Side-chain changes in a minibinder for YabP

A methionine lies beside leucines and a glutamate on the strands of our target, the bacterial sporulation protein YabP, giving the site a greasy patch with a charged edge. The binder is a 63-residue miniprotein. All structures and outcomes here are computed predictions, not assay results.

Target: MEEKNYNNTAKSHKVLLVNRGNGAFSGVVDVLSFDVAEILLETELGMLLIKGQDLHVNRLSLEKGEVDIEGRIDSLTYSDVKTAGKQAESLLGRLFR

Starting binder: SPLIYRVFVREKDDIDWVKVFFDSEDEALEFAREARKNGLKYFVGFNGFSEERIKEFLKKVEQ

Predicted structure:
Amino acid sequence: MEEKNYNNTAKSHKVLLVNRGNGAFSGVVDVLSFDVAEILLETELGMLLIKGQDLHVNRLSLEKGEVDIEGRIDSLTYSDVKTAGKQAESLLGRLFR
Amino acid sequence: SPLIYRVFVREKDDIDWVKVFFDSEDEALEFAREARKNGLKYFVGFNGFSEERIKEFLKKVEQ
């Protein structure tokens, strides 16, 4: 299988954690929420919830899809995101009852 | 170029999200307010990160 490598080589989602104190994330689409206890990222592979203590965003470059954080990292939890469609109809149906 | 509102919603006891796009603030607010009324978690993203826009949108949802 051949994959073409355009400007979107930076779209790979990668996570580098150093000593639970520094995190470098790529393939980041957006930062949706952040405070000292939680950071919520939209990534190319779903939502990523980062929990910890004294969390700060050190560098944010959404044009490169990159986020660097520091603090004490306790957990990383991925979840799925679906664009509104057939599977989302039950949730949307509850909103319009 | 108009803003694109990416509204994320999730059932309180779930971990998975649904993303809905709007190109109208009024429609995005209506959707987010209904999500809030029904006890859902919600966030918003834009086609350009802005903490200010996010905070202003969320404040309007509560009005």
């Amino acid at each position: 299988m051949e994959e073409k490598n355009y400007n979107n080589t930076a779209k790979s989602h990668k996570v580098l954690l150093v000593n639970r104190g520094n995190g470098a994330f790529s393939g980041v689409v957006d930062v949706l929420s952040f405070d000292v206890a939680e950071i919520l990222l939209e990534t190319e592979l779903g939502m990523l919830l980062i929990k910890g203590q004294d969390l700060h965003v050190n560098r944010l470059s959404l044009e490169k899809g990159e986020v660097d954080i520091e603090g004490r990292i306790d957990s990383l939890t991925y979840s799925d995101v679906k664009t509104a469609g057939k599977q989302a109809e039950s949730l949307l149906g509850r909103l319009f009852r | 170029s108009p803003l694109i509102y990416r509204v994320f919603v999730r059932e309180k006891d779930d971990i998975d999200w649904v993303k809905v796009f709007f190109d109208s603030e009024d429609e995005a607010l209506e959707f987010a307010r209904e999500a809030r009324k029904n006890g859902l978690k919600y966030f918003v993203g834009f086609n350009g990160f802005s903490e200010e826009r996010i905070k202003e949108f969320l404040k309007k949802v509560e009005q």

At the start, binder Phe8 and Trp17 rest on that methionine, Met47. The binder's second strand pairs with the backbone of target Asp80, Lys82 and Ala84, while its first helix meets target Leu92 and Leu95.

1. The F8V variant is predicted to bind about as well as the starting sequence, which remains our working design. In the binder's first strand, Phe8 covers target Leu32, Glu42, Met47 and Val81; valine reaches only target Leu32 and Leu40. Gains elsewhere, including a salt bridge from binder Lys41 to target Glu38, may compensate.

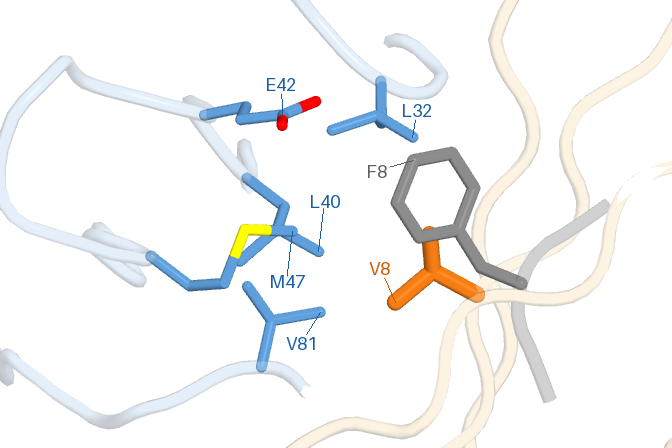
F8V, with the old side chain gray, the new one orange, and target Leu32, Leu40, Glu42, Met47 and Val81 blue. Dashes in these pictures mark polar contacts in a single prediction; the description keeps to bonds found in a majority of the models.

2. The G45L change compromises predicted affinity and is dropped. This loop glycine only grazes target Asp30 and Leu32, whereas leucine presses against both. More contact need not help: a bulky hydrocarbon may crowd the aspartate or strain the loop.

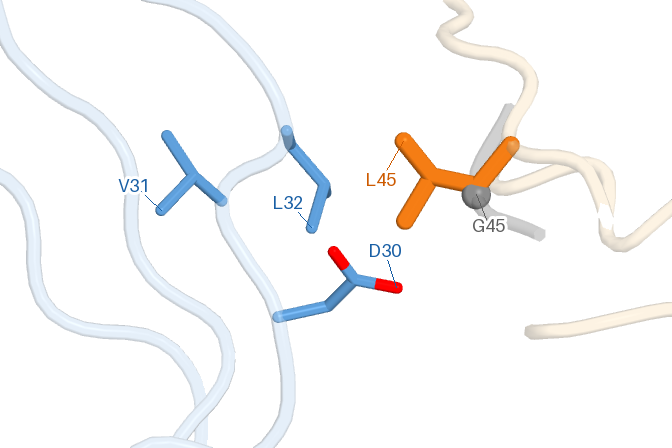
G45L beside target Asp30, Val31 and Leu32.

3. Swapping in V20L is expected to give a stronger binder, and the change joins the working design. Both side chains touch target Ala84 from the second strand. Binder Glu34 gains target Leu95 and binder Phe43 gains target Leu32, while binder Phe21 leaves target Thr83. The longer side chain perhaps helps the surfaces settle together.

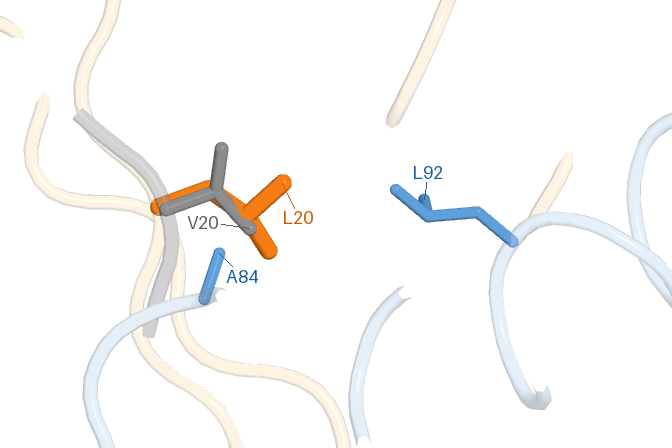
V20L with target Ala84 and Leu92.

4. Judged against the working design, F31W confers diminished binding in the model. From the first helix, Phe31 touches target Leu92, Leu95 and Phe96; tryptophan keeps only Leu92. The larger ring seems to fit this hydrophobic surface less well, and phenylalanine stays.

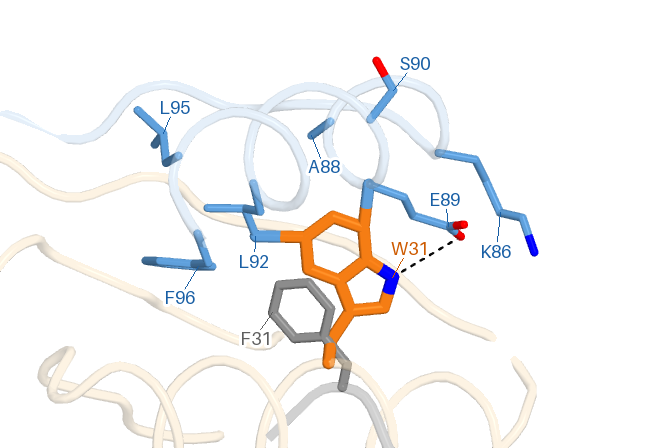
F31W among target residues including Leu92, Leu95 and Phe96.

5. The model says F8R with G45H greatly weakens the interface, so neither is kept. The binder cannot be placed reliably, leaving no new contacts to read. A charge beside target Met47 and Val81 could be costly, as could bulk in place of the loop glycine, but this round cannot separate them.

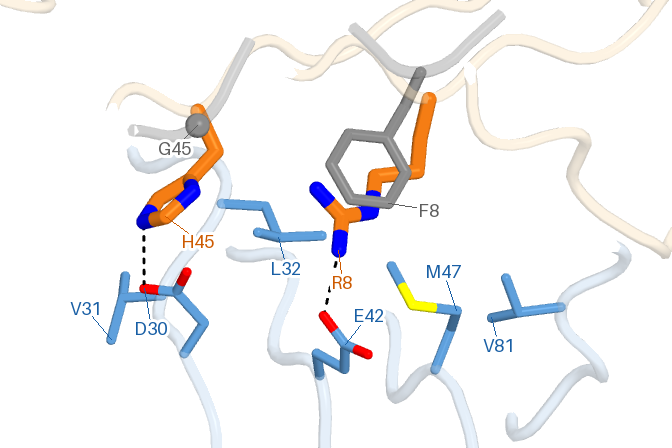
F8R and G45H with target Asp30, Val31, Leu32, Glu42, Met47 and Val81.

6. Swap in F43Y and predicted binding ends up much like that of the working design, which stands. Either ring lies against target Leu32, Ser33 and Leu40 from the third strand, so the hydroxyl appears tolerated. Elsewhere, new contacts with target Phe96 accompany a lost salt bridge to target Arg94.

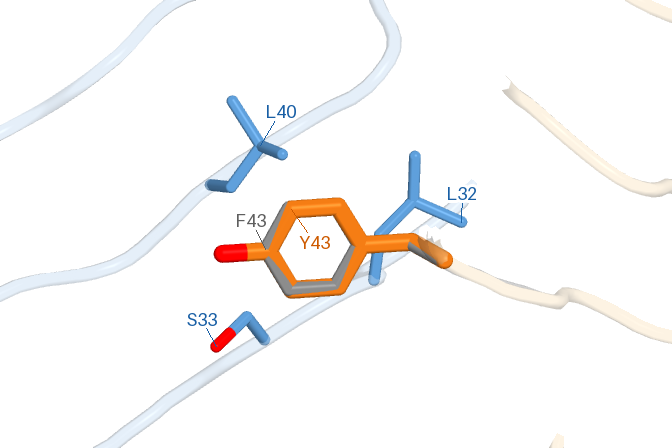
F43Y against target Leu32, Ser33 and Leu40.

7. The variant with F8L and A35L is a weaker predicted binder and is set aside. Binder Leu8 keeps target Leu32 and Met47 but trades Glu42 and Val81 for target Leu40. In the first helix, Ala35 skims target Leu95, whereas leucine meets Phe96. The binder shifts and its Arg6 loses a salt bridge to target Glu42; either change could be responsible.

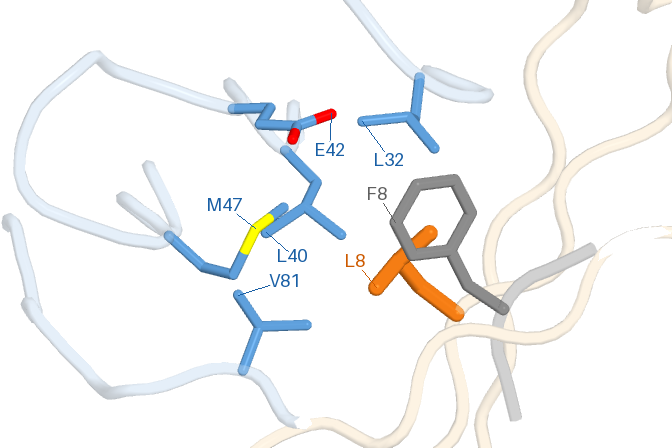
F8L with target Leu32, Leu40, Glu42, Met47 and Val81.

8. The F49Y change leaves computed affinity about level and is not adopted. The loop ring still touches target Val31, Leu60 and Leu62, though it loses Phe34. Keeping most of that hydrophobic packing may explain the tolerance.

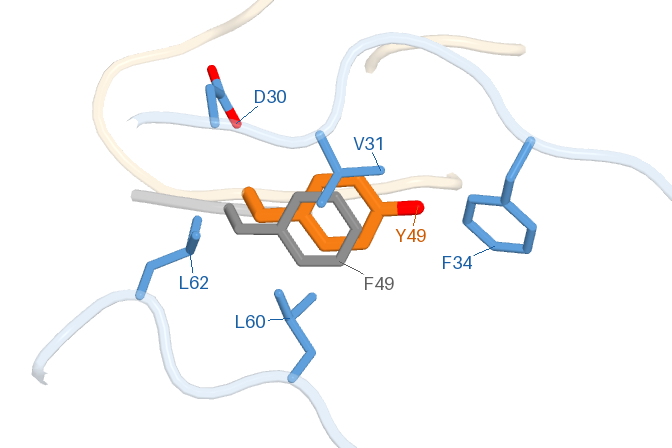
F49Y near target Val31, Phe34, Leu60 and Leu62.

9. Swapping in D16R is expected to give a far weaker binder, so aspartate stays. Binder Asp16, in a loop, sits near the like charge of target Asp80, which makes arginine look attractive. Yet aspartate packs against that residue and hydrogen-bonds to its backbone, while arginine hardly reaches it. That bond probably matters more than the repulsion.

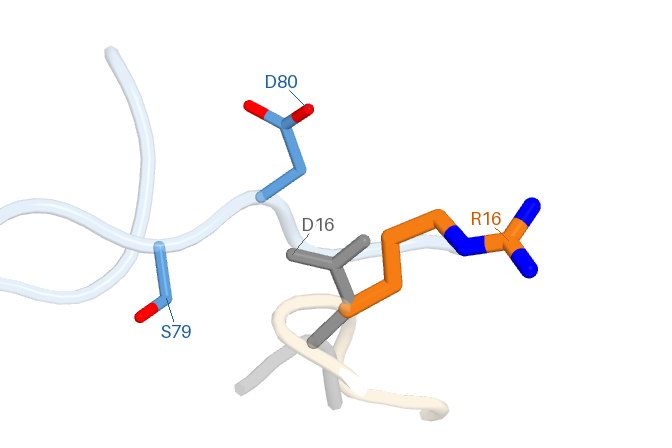
D16R beside target Ser79 and Asp80.

10. Judged against the working design, K41V with F43Y confers improved predicted binding, and both third-strand changes are kept. Binder Tyr43 retains target Leu32, Ser33 and Leu40, and contacts form elsewhere with target Ser79, Thr83 and Phe96. Position 41 has no lasting target contact before or after. Since F43Y alone is neutral, K41V or the combination seems responsible, perhaps because valine favors strands.

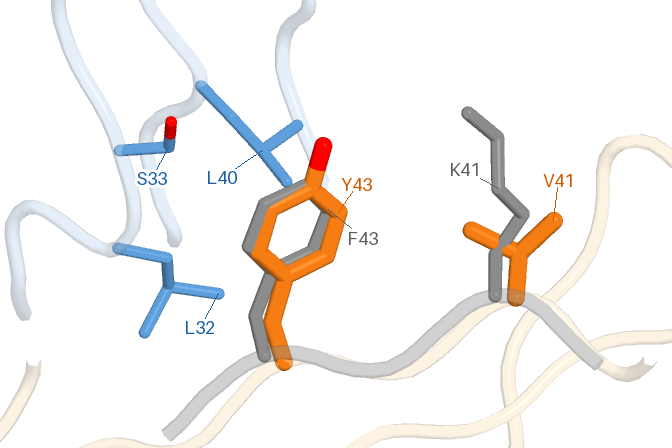
F43Y and K41V with target Leu32, Ser33 and Leu40.

11. The model says S24D strengthens the interface, and it is carried forward. Neither residue at this loop position steadily touches the target, so local contacts offer no explanation. Elsewhere, binder Phe46 gains backbone hydrogen bonds to target Asp30 and Val31, and binder Lys19 packs against target Glu42, which loses its salt bridge to binder Arg6.

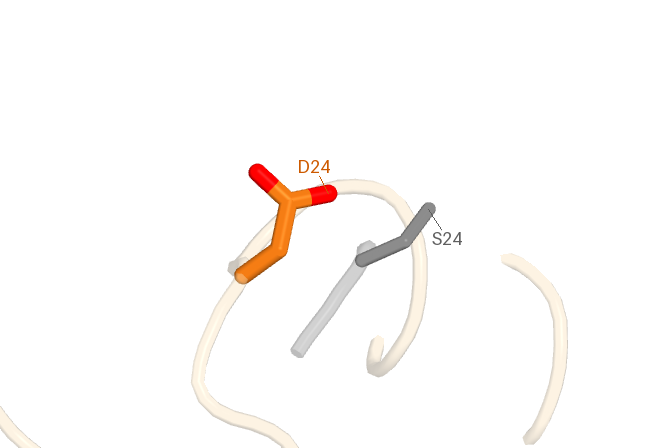
S24D, with no target residue near enough to draw.

12. Swap in F31V and the design ends up a far weaker predicted binder, so Phe31 remains. Both side chains touch target Phe96, but the backbone bonds of binder Phe46 and the packing of binder Lys19 disappear. Together with round 4, this suggests that the helix position needs something close to phenylalanine in size and shape.

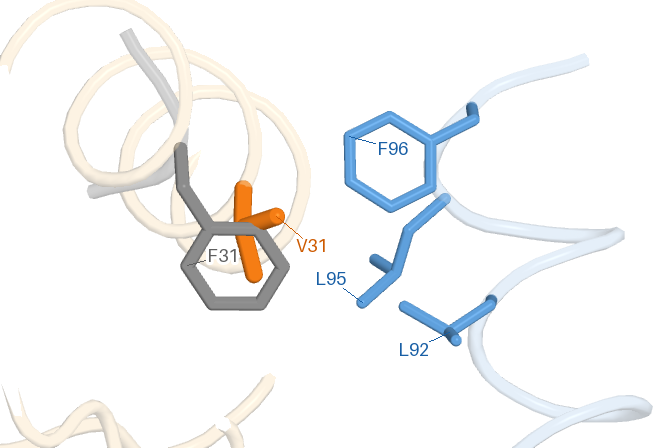
F31V facing target Leu92, Leu95 and Phe96.

13. The N38R variant is modelled as a weaker binder and is discarded. Like asparagine, arginine touches target Phe96 from the first helix, and it adds a hydrogen bond to the backbone of target Arg97. However, binder Phe46 again loses its backbone bonds, which may outweigh the local gain.

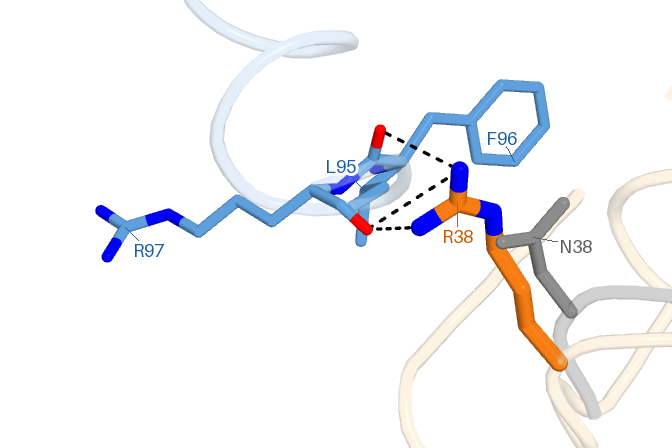
N38R with target Leu95, Phe96 and Arg97.

14. Together, I15P and F21V compromise predicted affinity, and neither is retained. In the loop, proline preserves isoleucine's backbone hydrogen bond to target Ser79 but not its packing. In the second strand, valine gives up phenylalanine's contact with target Thr83. Binder Phe46 also loses its backbone bonds, and the cost cannot be assigned to either change.

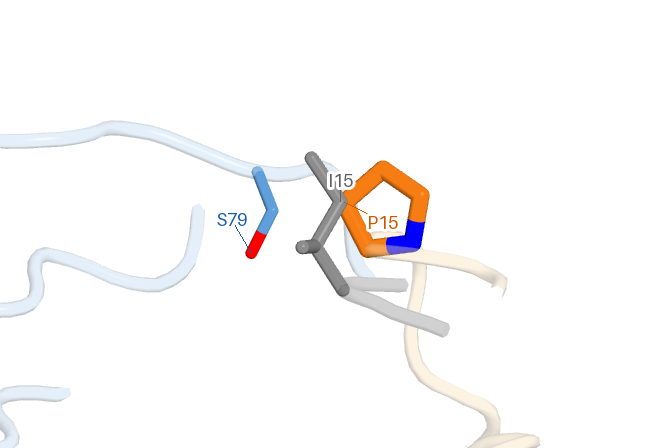
I15P next to target Ser79.

15. Swapping in Y43Q and F49R is expected to leave a much weaker binder, so both are rejected. Glutamine keeps target Leu40 but loses Leu32 and Ser33. Binder Phe49 now only brushes target Glu3 and Asn5, while arginine lies against target Leu60 and Leu62. Polar groups plausibly suit these leucine-rich surfaces poorly, though neither change is tested alone.

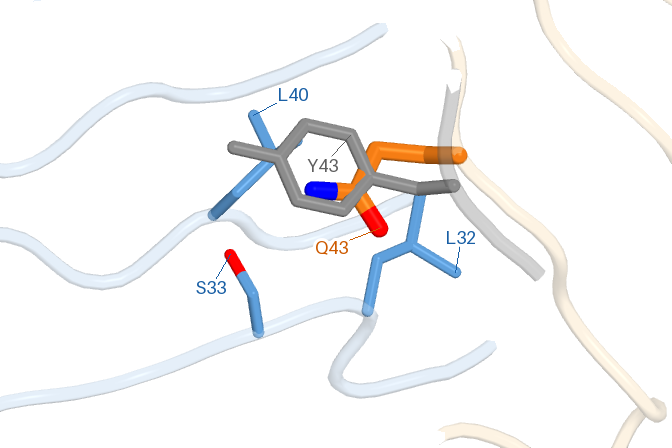
Y43Q with target Leu32, Ser33 and Leu40.

16. Judged against the working design, L3V confers diminished predicted binding, and leucine stays. Near the binder's amino terminus, Leu3 rests on target Glu3 and Lys4, whereas valine makes no lasting contact. It is probably too short to reach.

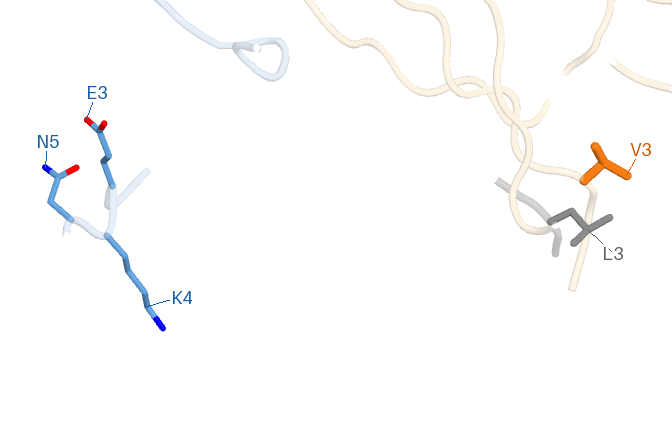
L3V near target Glu3, Lys4 and Asn5.

The best design comes from round 11 and carries V20L, S24D, K41V and F43Y. Its interface is confidently modelled, and it is predicted to bind far better than the start.

Final binder: SPLIYRVFVREKDDIDWVKLFFDDEDEALEFAREARKNGLVYYVGFNGFSEERIKEFLKKVEQ

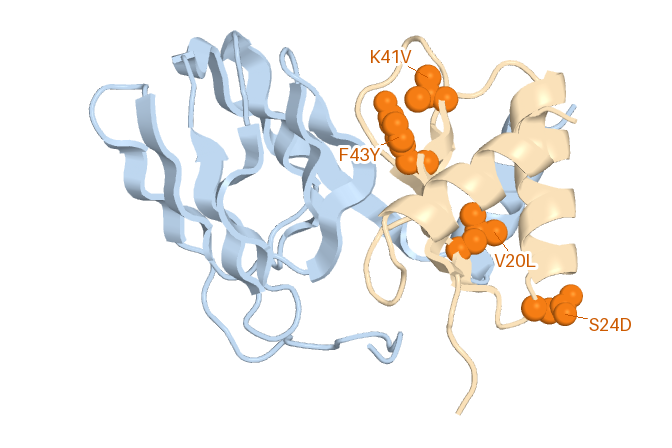
The final complex, with the target pale blue, the binder pale orange and the changed side chains as orange spheres.

The predictions favor a binder that combines backbone pairing with hydrophobic cover. Binder Trp17 and Lys19 pair with target Asp80, Lys82 and Ala84, and binder Phe46 pairs with target Val31. Binder Phe8, Trp17 and Tyr43 cover the patch around target Leu32, Leu40 and Met47, with valine tolerated at position 8 and phenylalanine at 43. Toward target Leu92 and Phe96, the preferred binder residues are leucine at 20 and phenylalanine at 31.

At the binder's margins, the predictions favor leucine at 3, a hydrogen-bonding aspartate at 16 and glycine at 45. Away from direct contact, they favor aspartate at 24 and, alongside Tyr43, valine at 41. They disfavor arginine at 16 or 38, bulk at 45, a larger or smaller side chain at 31, and replacing the rings at 43 and 49 together with polar side chains.